Reshaping a minibinder for a bacterial Aha1-like protein

The target was a bacterial protein with a domain resembling the C-terminal domain of the activator of Hsp90 ATPase (Aha1). Its binding site ran from a helical surface across a strand edge and several loops, and the binder was a miniprotein of 81 residues.

Target sequence: MSNEPIVVRHTFQANAADVWHAISDDETMRQWFFAQIPGFAPVVGTETVFDVHHNGKVYTHRWQVTEVTPQALLVYQWQYDGYPGDSEVRWKLQETENGTELTLTHSGGETFPQDNPDFSRENAEAGWQYLIKESLATYLDGNNT

Starting binder: MRRRRPRLLIPRVVVDDERGELYLRIRYRDARGRVRTIEDPLEGYDVDDVESPNIMMPPYGPFTREELEELARERLEALAR

Co-folded model of the target and the binder:
Amino acid sequence: MSNEPIVVRHTFQANAADVWHAISDDETMRQWFFAQIPGFAPVVGTETVFDVHHNGKVYTHRWQVTEVTPQALLVYQWQYDGYPGDSEVRWKLQETENGTELTLTHSGGETFPQDNPDFSRENAEAGWQYLIKESLATYLDGNNT
Amino acid sequence: MRRRRPRLLIPRVVVDDERGELYLRIRYRDARGRVRTIEDPLEGYDVDDVESPNIMMPPYGPFTREELEELARERLEALAR
Repeated sequence: MSNEPIVVRHTFQANAADVWHAISDDETMRQWFFAQIPGFAPVVGTETVFDVHHNGKVYTHRWQVTEVTPQALLVYQWQYDGYPGDSEVRWKLQETENGTELTLTHSGGETFPQDNPDFSRENAEAGWQYLIKESLATYLDGNNT
Repeated sequence: MRRRRPRLLIPRVVVDDERGELYLRIRYRDARGRVRTIEDPLEGYDVDDVESPNIMMPPYGPFTREELEELARERLEALAR
């Protein structure tokens, strides 16, 4: 598996404060990100733990916030209890003339057990594309019918 | 621009691990732009029936994405009757 980071970019029409709120407020994150999030705060040292069920397995996500620059940068470690490996997720926001550009960078996914297809790069990329370009975009911009 | 019809947001299957219960969560923007939430119990399913396309996506199981969206649309239309 490639050790290059996964990078997903999307520009939302929302301003930086609204995008920041969506990626850092736990009530909002439960609406577009993971419904299982029990709590979250954009404060260095915040630890978040929750379970995701997939194919009869339970994957316990563990995050620990390591960097925060409000409305600009949120970074946390991303691990799975019971599995080796460690990764970093980096959310960067930059205001543009058309809204706010969000860049998600996920580094270290190759350190998870690569003989388990649930940890494949392809699945992680598909997950981030969905979460950002469909789920978050629908939450912030809405689906037009 | 137009707000005369409610606009469906992406529906989800929600797991209540403590109770072993599943819900269909339907969110929509009403005519005033407010997000409203409906949670309908999913009877006849348990935690083992829940599927996500991958561990980073919300579960759609036991439905396909299209099936879940149709169920949500039907439910929203029933509210408007």

Every structure and binding outcome described here was computed rather than measured.

In the starting model, the binder's first two strands met the target's helices around Gln31 and Thr138, while a binder loop from Ser52 to Tyr60 stretched from the target's His54 to Tyr130. Each candidate made one replacement in the parent sequence, meaning the best binder so far.

The first candidate changed Arg12 to Gln. This first-strand arginine lay against the target's Trp32 and hydrogen-bonded to Ser135 and the backbone of Gln31 and Trp32. The replacement yielded a tighter predicted binder and was kept. Gln12 only grazed the target's Arg30, Gln31 and Ala35, but the binder's Leu9 reached Tyr139, so a shorter side chain may have let the strand settle better.

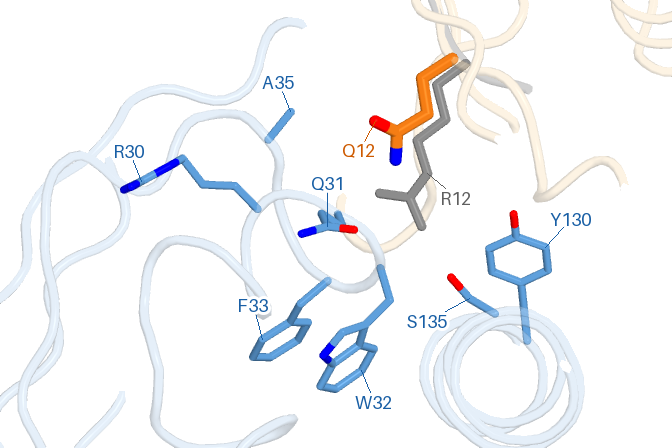
Arg12 (gray) to Gln (orange), with target residues in blue, including Gln31, Trp32 and Ser135. Only one of the repeated predictions is pictured each time, with dashes for its possible hydrogen bonds; a bond that most other predictions lack is treated as absent in the text.

Arg27 to Phe altered a second-strand residue that rested on the target's Gln31. It was predicted to preserve affinity, and the parent sequence stood. The ring kept that contact and the binder's Gln12 gained hydrogen bonds to the target backbone, apparently for no net benefit.

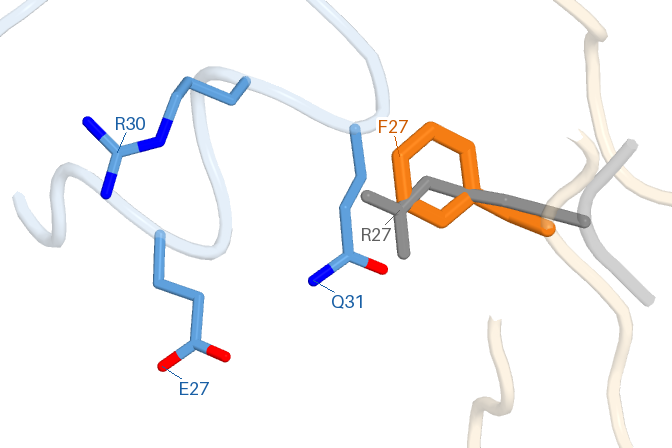
Arg27 to Phe, with the target's Glu27, Arg30 and Gln31.

On the same strand, Arg25 to Gln replaced a residue that brushed the target's Arg30 and Ala35. Predicted binding improved, and this became the parent sequence. Gln25 had no lasting contact, but the binder's Arg7 formed a salt bridge with the target's Asp141, and Arg27 hydrogen-bonded to the target's Arg30 and Gln31. The benefit may therefore have been indirect.

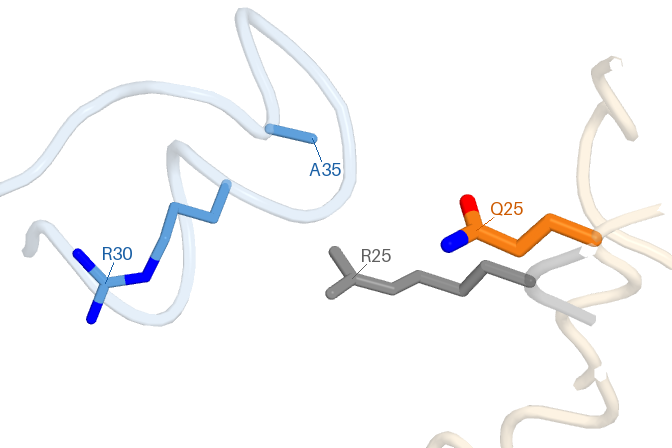
Arg25 to Gln, with the target's Arg30 and Ala35.

Ile55 to Trp changed a loop residue nestled among the target's His54, Tyr59, Tyr80, Asp118 and Phe119. It yielded a far looser predicted binder and was dropped. The binder could no longer be placed reliably, perhaps because the pocket could not take so large a side chain.

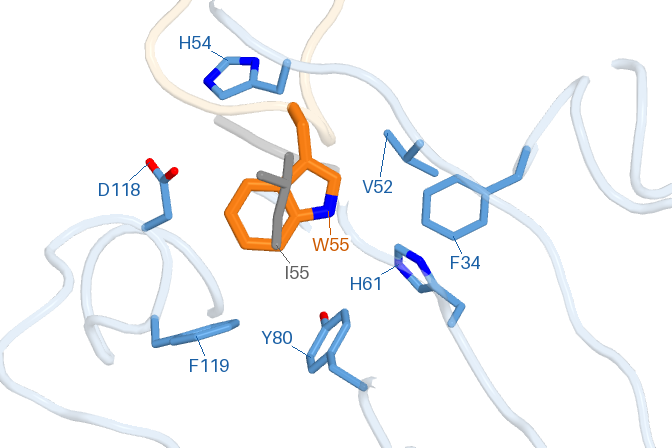
Ile55 to Trp, with target residues including His54, Tyr80 and Phe119.

Next door, Met56 to Phe replaced a side chain lying against the target's Ala124, Gly127, Trp128 and Leu131. Affinity was predicted to hold level, so methionine stayed. The ring kept Ala124 but otherwise turned to Tyr80, Phe119 and Asn123, and contacts elsewhere were both made and broken, suggesting an even trade.

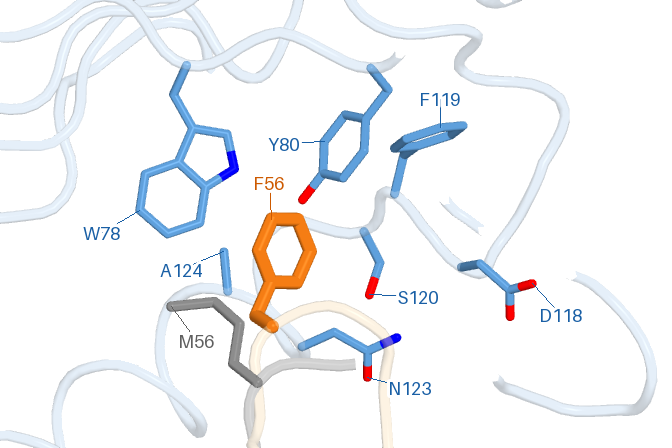
Met56 to Phe, with target residues including Tyr80, Phe119 and Ala124.

Asn54 to Tyr changed a loop residue that touched the target's Asn123 and hydrogen-bonded to its backbone. Modelled binding deteriorated, and the candidate was set aside. Tyrosine lay against Asn123 and Ala126 without that bond, a loss that its larger surface probably could not repay.

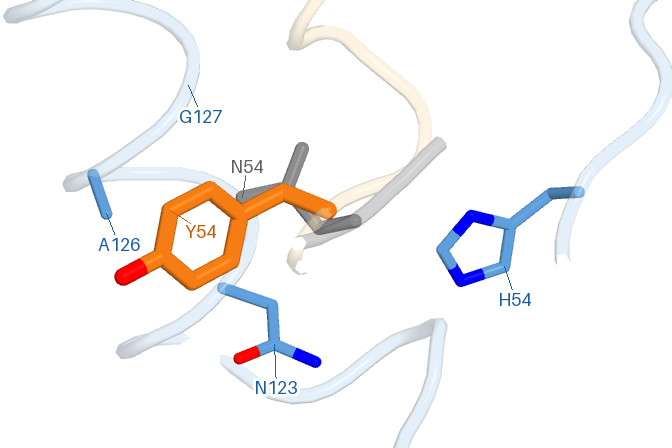
Asn54 to Tyr, with target residues including Asn123 and Ala126.

Arg27 to Leu removed an arginine that now touched the target's Gln31 and hydrogen-bonded to both it and the Arg30 backbone. This gave a tighter predicted binder and was carried forward. Leucine still met Gln31, and the binder shifted, bringing its Val14 onto the target's Ala35 and its Val15 onto His53 while giving up the Arg7 salt bridge. Since phenylalanine had been neutral in an earlier parent sequence, shape may have mattered as well as charge.

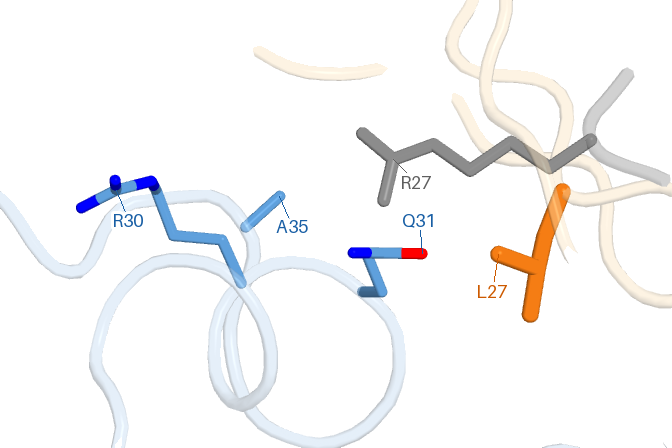
Arg27 to Leu, with the target's Arg30, Gln31 and Ala35.

Val47 to Gln, at a loop position with no persistent target contact, was predicted to reduce affinity sharply and was discarded. Glutamine did not engage the target either, so the contacts left the drop unexplained. Valine may have supported the binder's own fold.

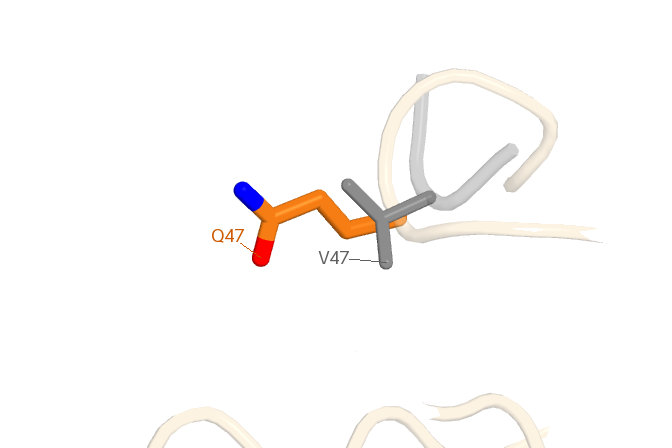
Val47 to Gln, with the old binder laid onto the new pose and no target residue close enough to draw.

Arg29 to Met changed a second-strand residue that touched the target's Gly142 and hydrogen-bonded to its backbone. Computed binding improved, and the replacement was kept. Methionine held the contact without the bond. An uncharged chain is cheaper to withdraw from water, which may explain the gain.

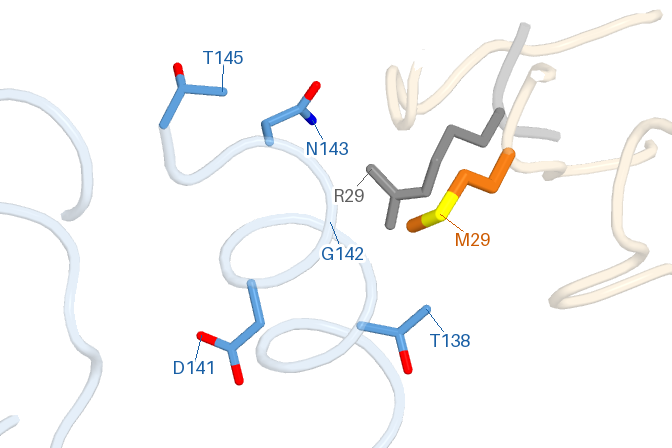
Arg29 to Met, with target residues including Gly142 and Asn143.

Tyr23 to Arg, at a second-strand position that only skimmed the target's Ala35, yielded a much looser predicted binder and was dropped. Arginine found no stable partner, the binder's Val14 left the target's Ala35 and Gln36, and Val50 lost its backbone hydrogen bond to the target's Asn55. The tyrosine may have braced that part of the binder.

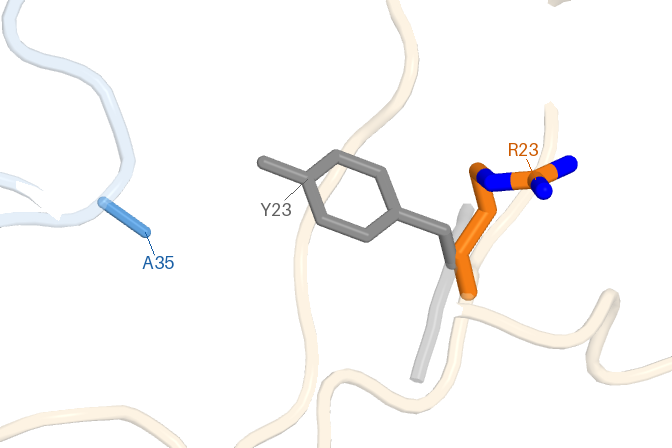
Tyr23 to Arg, with the target's Ala35.

Ile10 to Met changed a first-strand residue seated against the target's Ser135. It was predicted to reduce affinity greatly and was not kept. Methionine made only glancing contact with Gln31, Trp32, Tyr130 and Ser135, suggesting that a flexible chain sat less securely than a branched one.

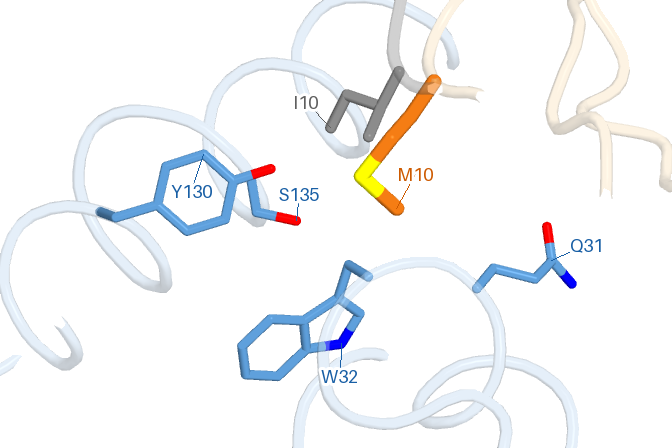
Ile10 to Met, with the target's Gln31, Trp32, Tyr130 and Ser135.

Ser52 to Leu replaced a loop residue that hydrogen-bonded to the target's His54. Predicted binding deteriorated severely, so serine stayed. No trustworthy arrangement of the complex emerged, but leucine is bulkier and lacks a hydroxyl, and either difference could have unsettled the loop.

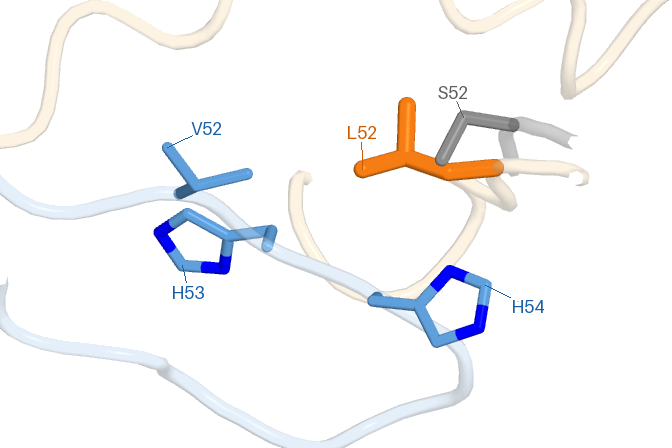
Ser52 to Leu, with the target's Val52, His53 and His54.

Arg65 to Pro changed a helix residue that had initially paired with the target's Glu134 but by now had no regular partner there. It yielded a tighter predicted binder and joined the parent sequence. The contacts were unchanged and offered no explanation. Proline is often comfortable near the start of a helix and may have steadied the binder.

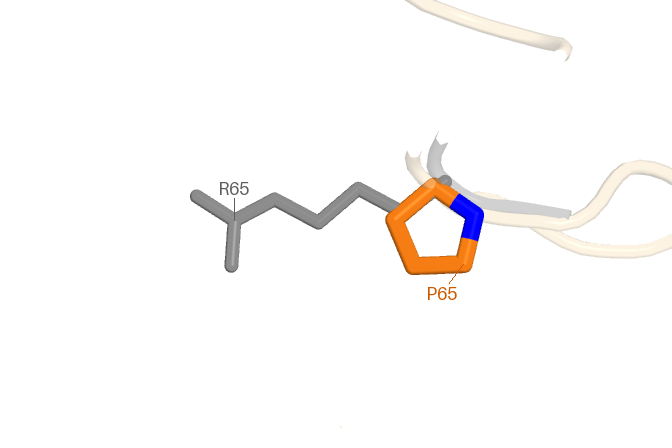
Arg65 to Pro, with no target residue close enough to draw.

Ile10 to Tyr revisited the residue resting on the target's Ser135. It was predicted to reduce affinity steeply and was discarded. Tyrosine hydrogen-bonded to Ser135 and the Gln31 backbone, but the binder's Gln25 lost a bond it had acquired to the target's Arg30 backbone, and Met57 left the target's Gly127. Fitting the ring in probably cost more than its bonds returned.

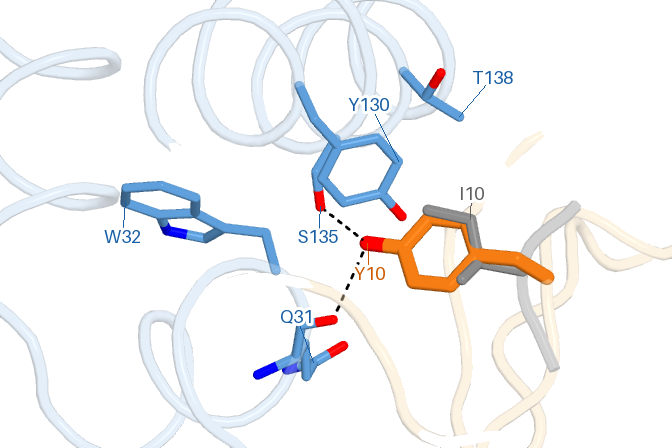
Ile10 to Tyr, with target residues including Gln31 and Ser135.

Ile10 to Met then came up in the parent sequence carrying Pro65, where isoleucine still touched the target's Ser135. Modelled binding deteriorated, and isoleucine stayed. Methionine just grazed the target's Gln31 and Tyr130, and the same two contacts were lost as with tyrosine, again suggesting a need for isoleucine's compact shape.

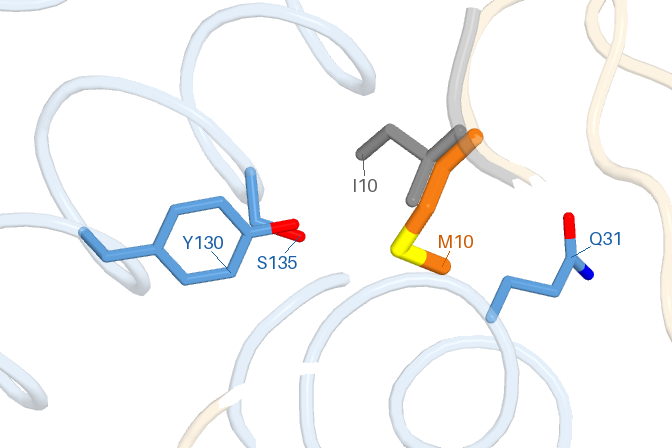
Ile10 to Met, with the target's Gln31, Tyr130 and Ser135.

Met57 to Leu changed a loop residue lying across the target's Ala126, Gly127 and Tyr130. It gave a looser predicted binder and was set aside. Leucine retained only Tyr130, probably lacking the reach to cover the shallow surface left by alanine and glycine.

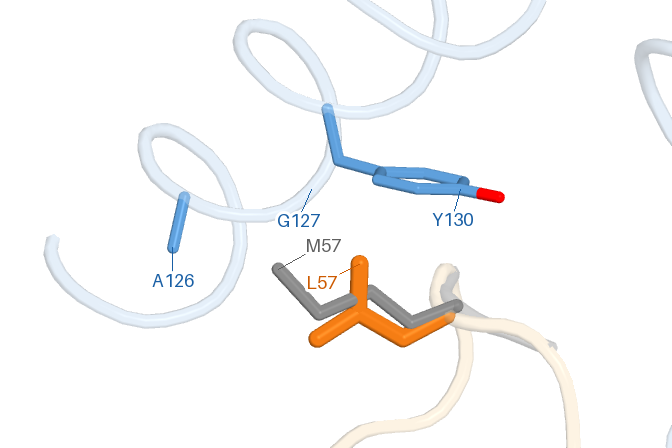
Met57 to Leu, with the target's Ala126, Gly127 and Tyr130.

Arg36 to Tyr, at a third-strand position with no sustained target contact, was predicted to reduce affinity and was not kept. Tyrosine made no such contact either. The binder's Gln25 lost its bond to the target's Arg30 backbone, but the cause was unclear.

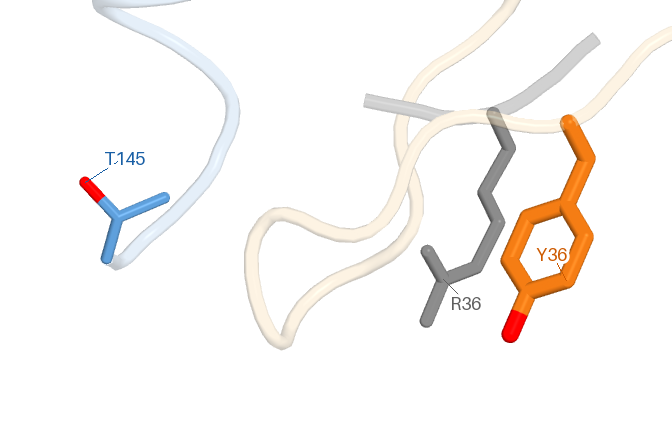
Arg36 to Tyr, with the target's Thr145.

Ile55 to Arg replaced the residue tucked among the target's His54, Tyr59, Tyr80 and Asp118. Predicted binding deteriorated drastically, and the candidate was dropped. As with tryptophan, there was no dependable pose. A long, charged side chain was probably a poor match for this largely aromatic pocket, even with Asp118 nearby.

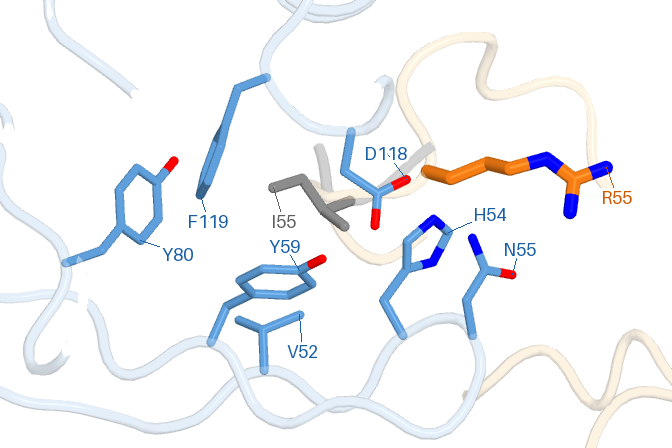
Ile55 to Arg, with target residues including His54, Tyr59, Tyr80 and Asp118.

The best design combined Arg12 to Gln, Arg25 to Gln, Arg27 to Leu, Arg29 to Met and Arg65 to Pro. It was predicted to bind far better than the starting binder, with a confidently modelled interface.

Final binder: MRRRRPRLLIPQVVVDDERGELYLQILYMDARGRVRTIEDPLEGYDVDDVESPNIMMPPYGPFTPEELEELARERLEALAR

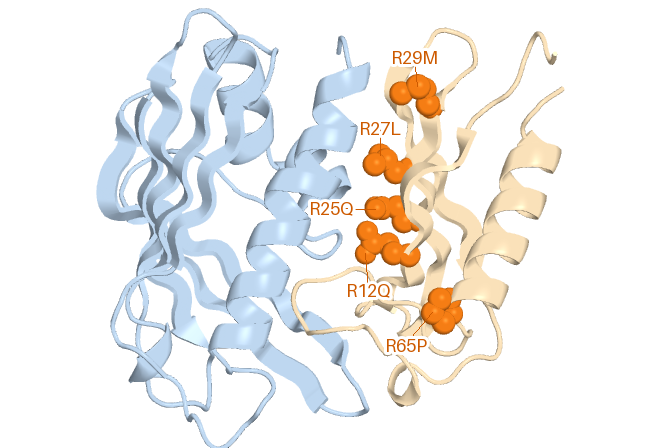
The final complex, with the target pale blue, the binder pale orange and the replaced side chains as orange spheres.

For this target, the predictions favored a binder loop with small polar residues followed by hydrophobic ones. Ser52 and Asn54 supplied hydrogen bonds to the target's His54 and Asn123, compact Ile55 occupied the aromatic pocket, and the long, flexible Met57 lay along the helix. Position 56 accepted methionine or phenylalanine. Beyond that stretch, isoleucine was preferred at position 10, while the binder's Val14 and Val15 met the target's Ala35 and His53, and its Asp48 and Val50 made backbone bonds to Gly56 and Asn55.

The predictions also favored certain uncharged residues over arginine: glutamine at 12 and 25, leucine at 27, methionine at 29 and proline at 65. That was no blanket rule, as phenylalanine at 27 and tyrosine at 36 showed. They argued against bulky replacements at 52, 54 and 55, and against assuming that residues with little target contact, such as Tyr23 and Val47, were free to change.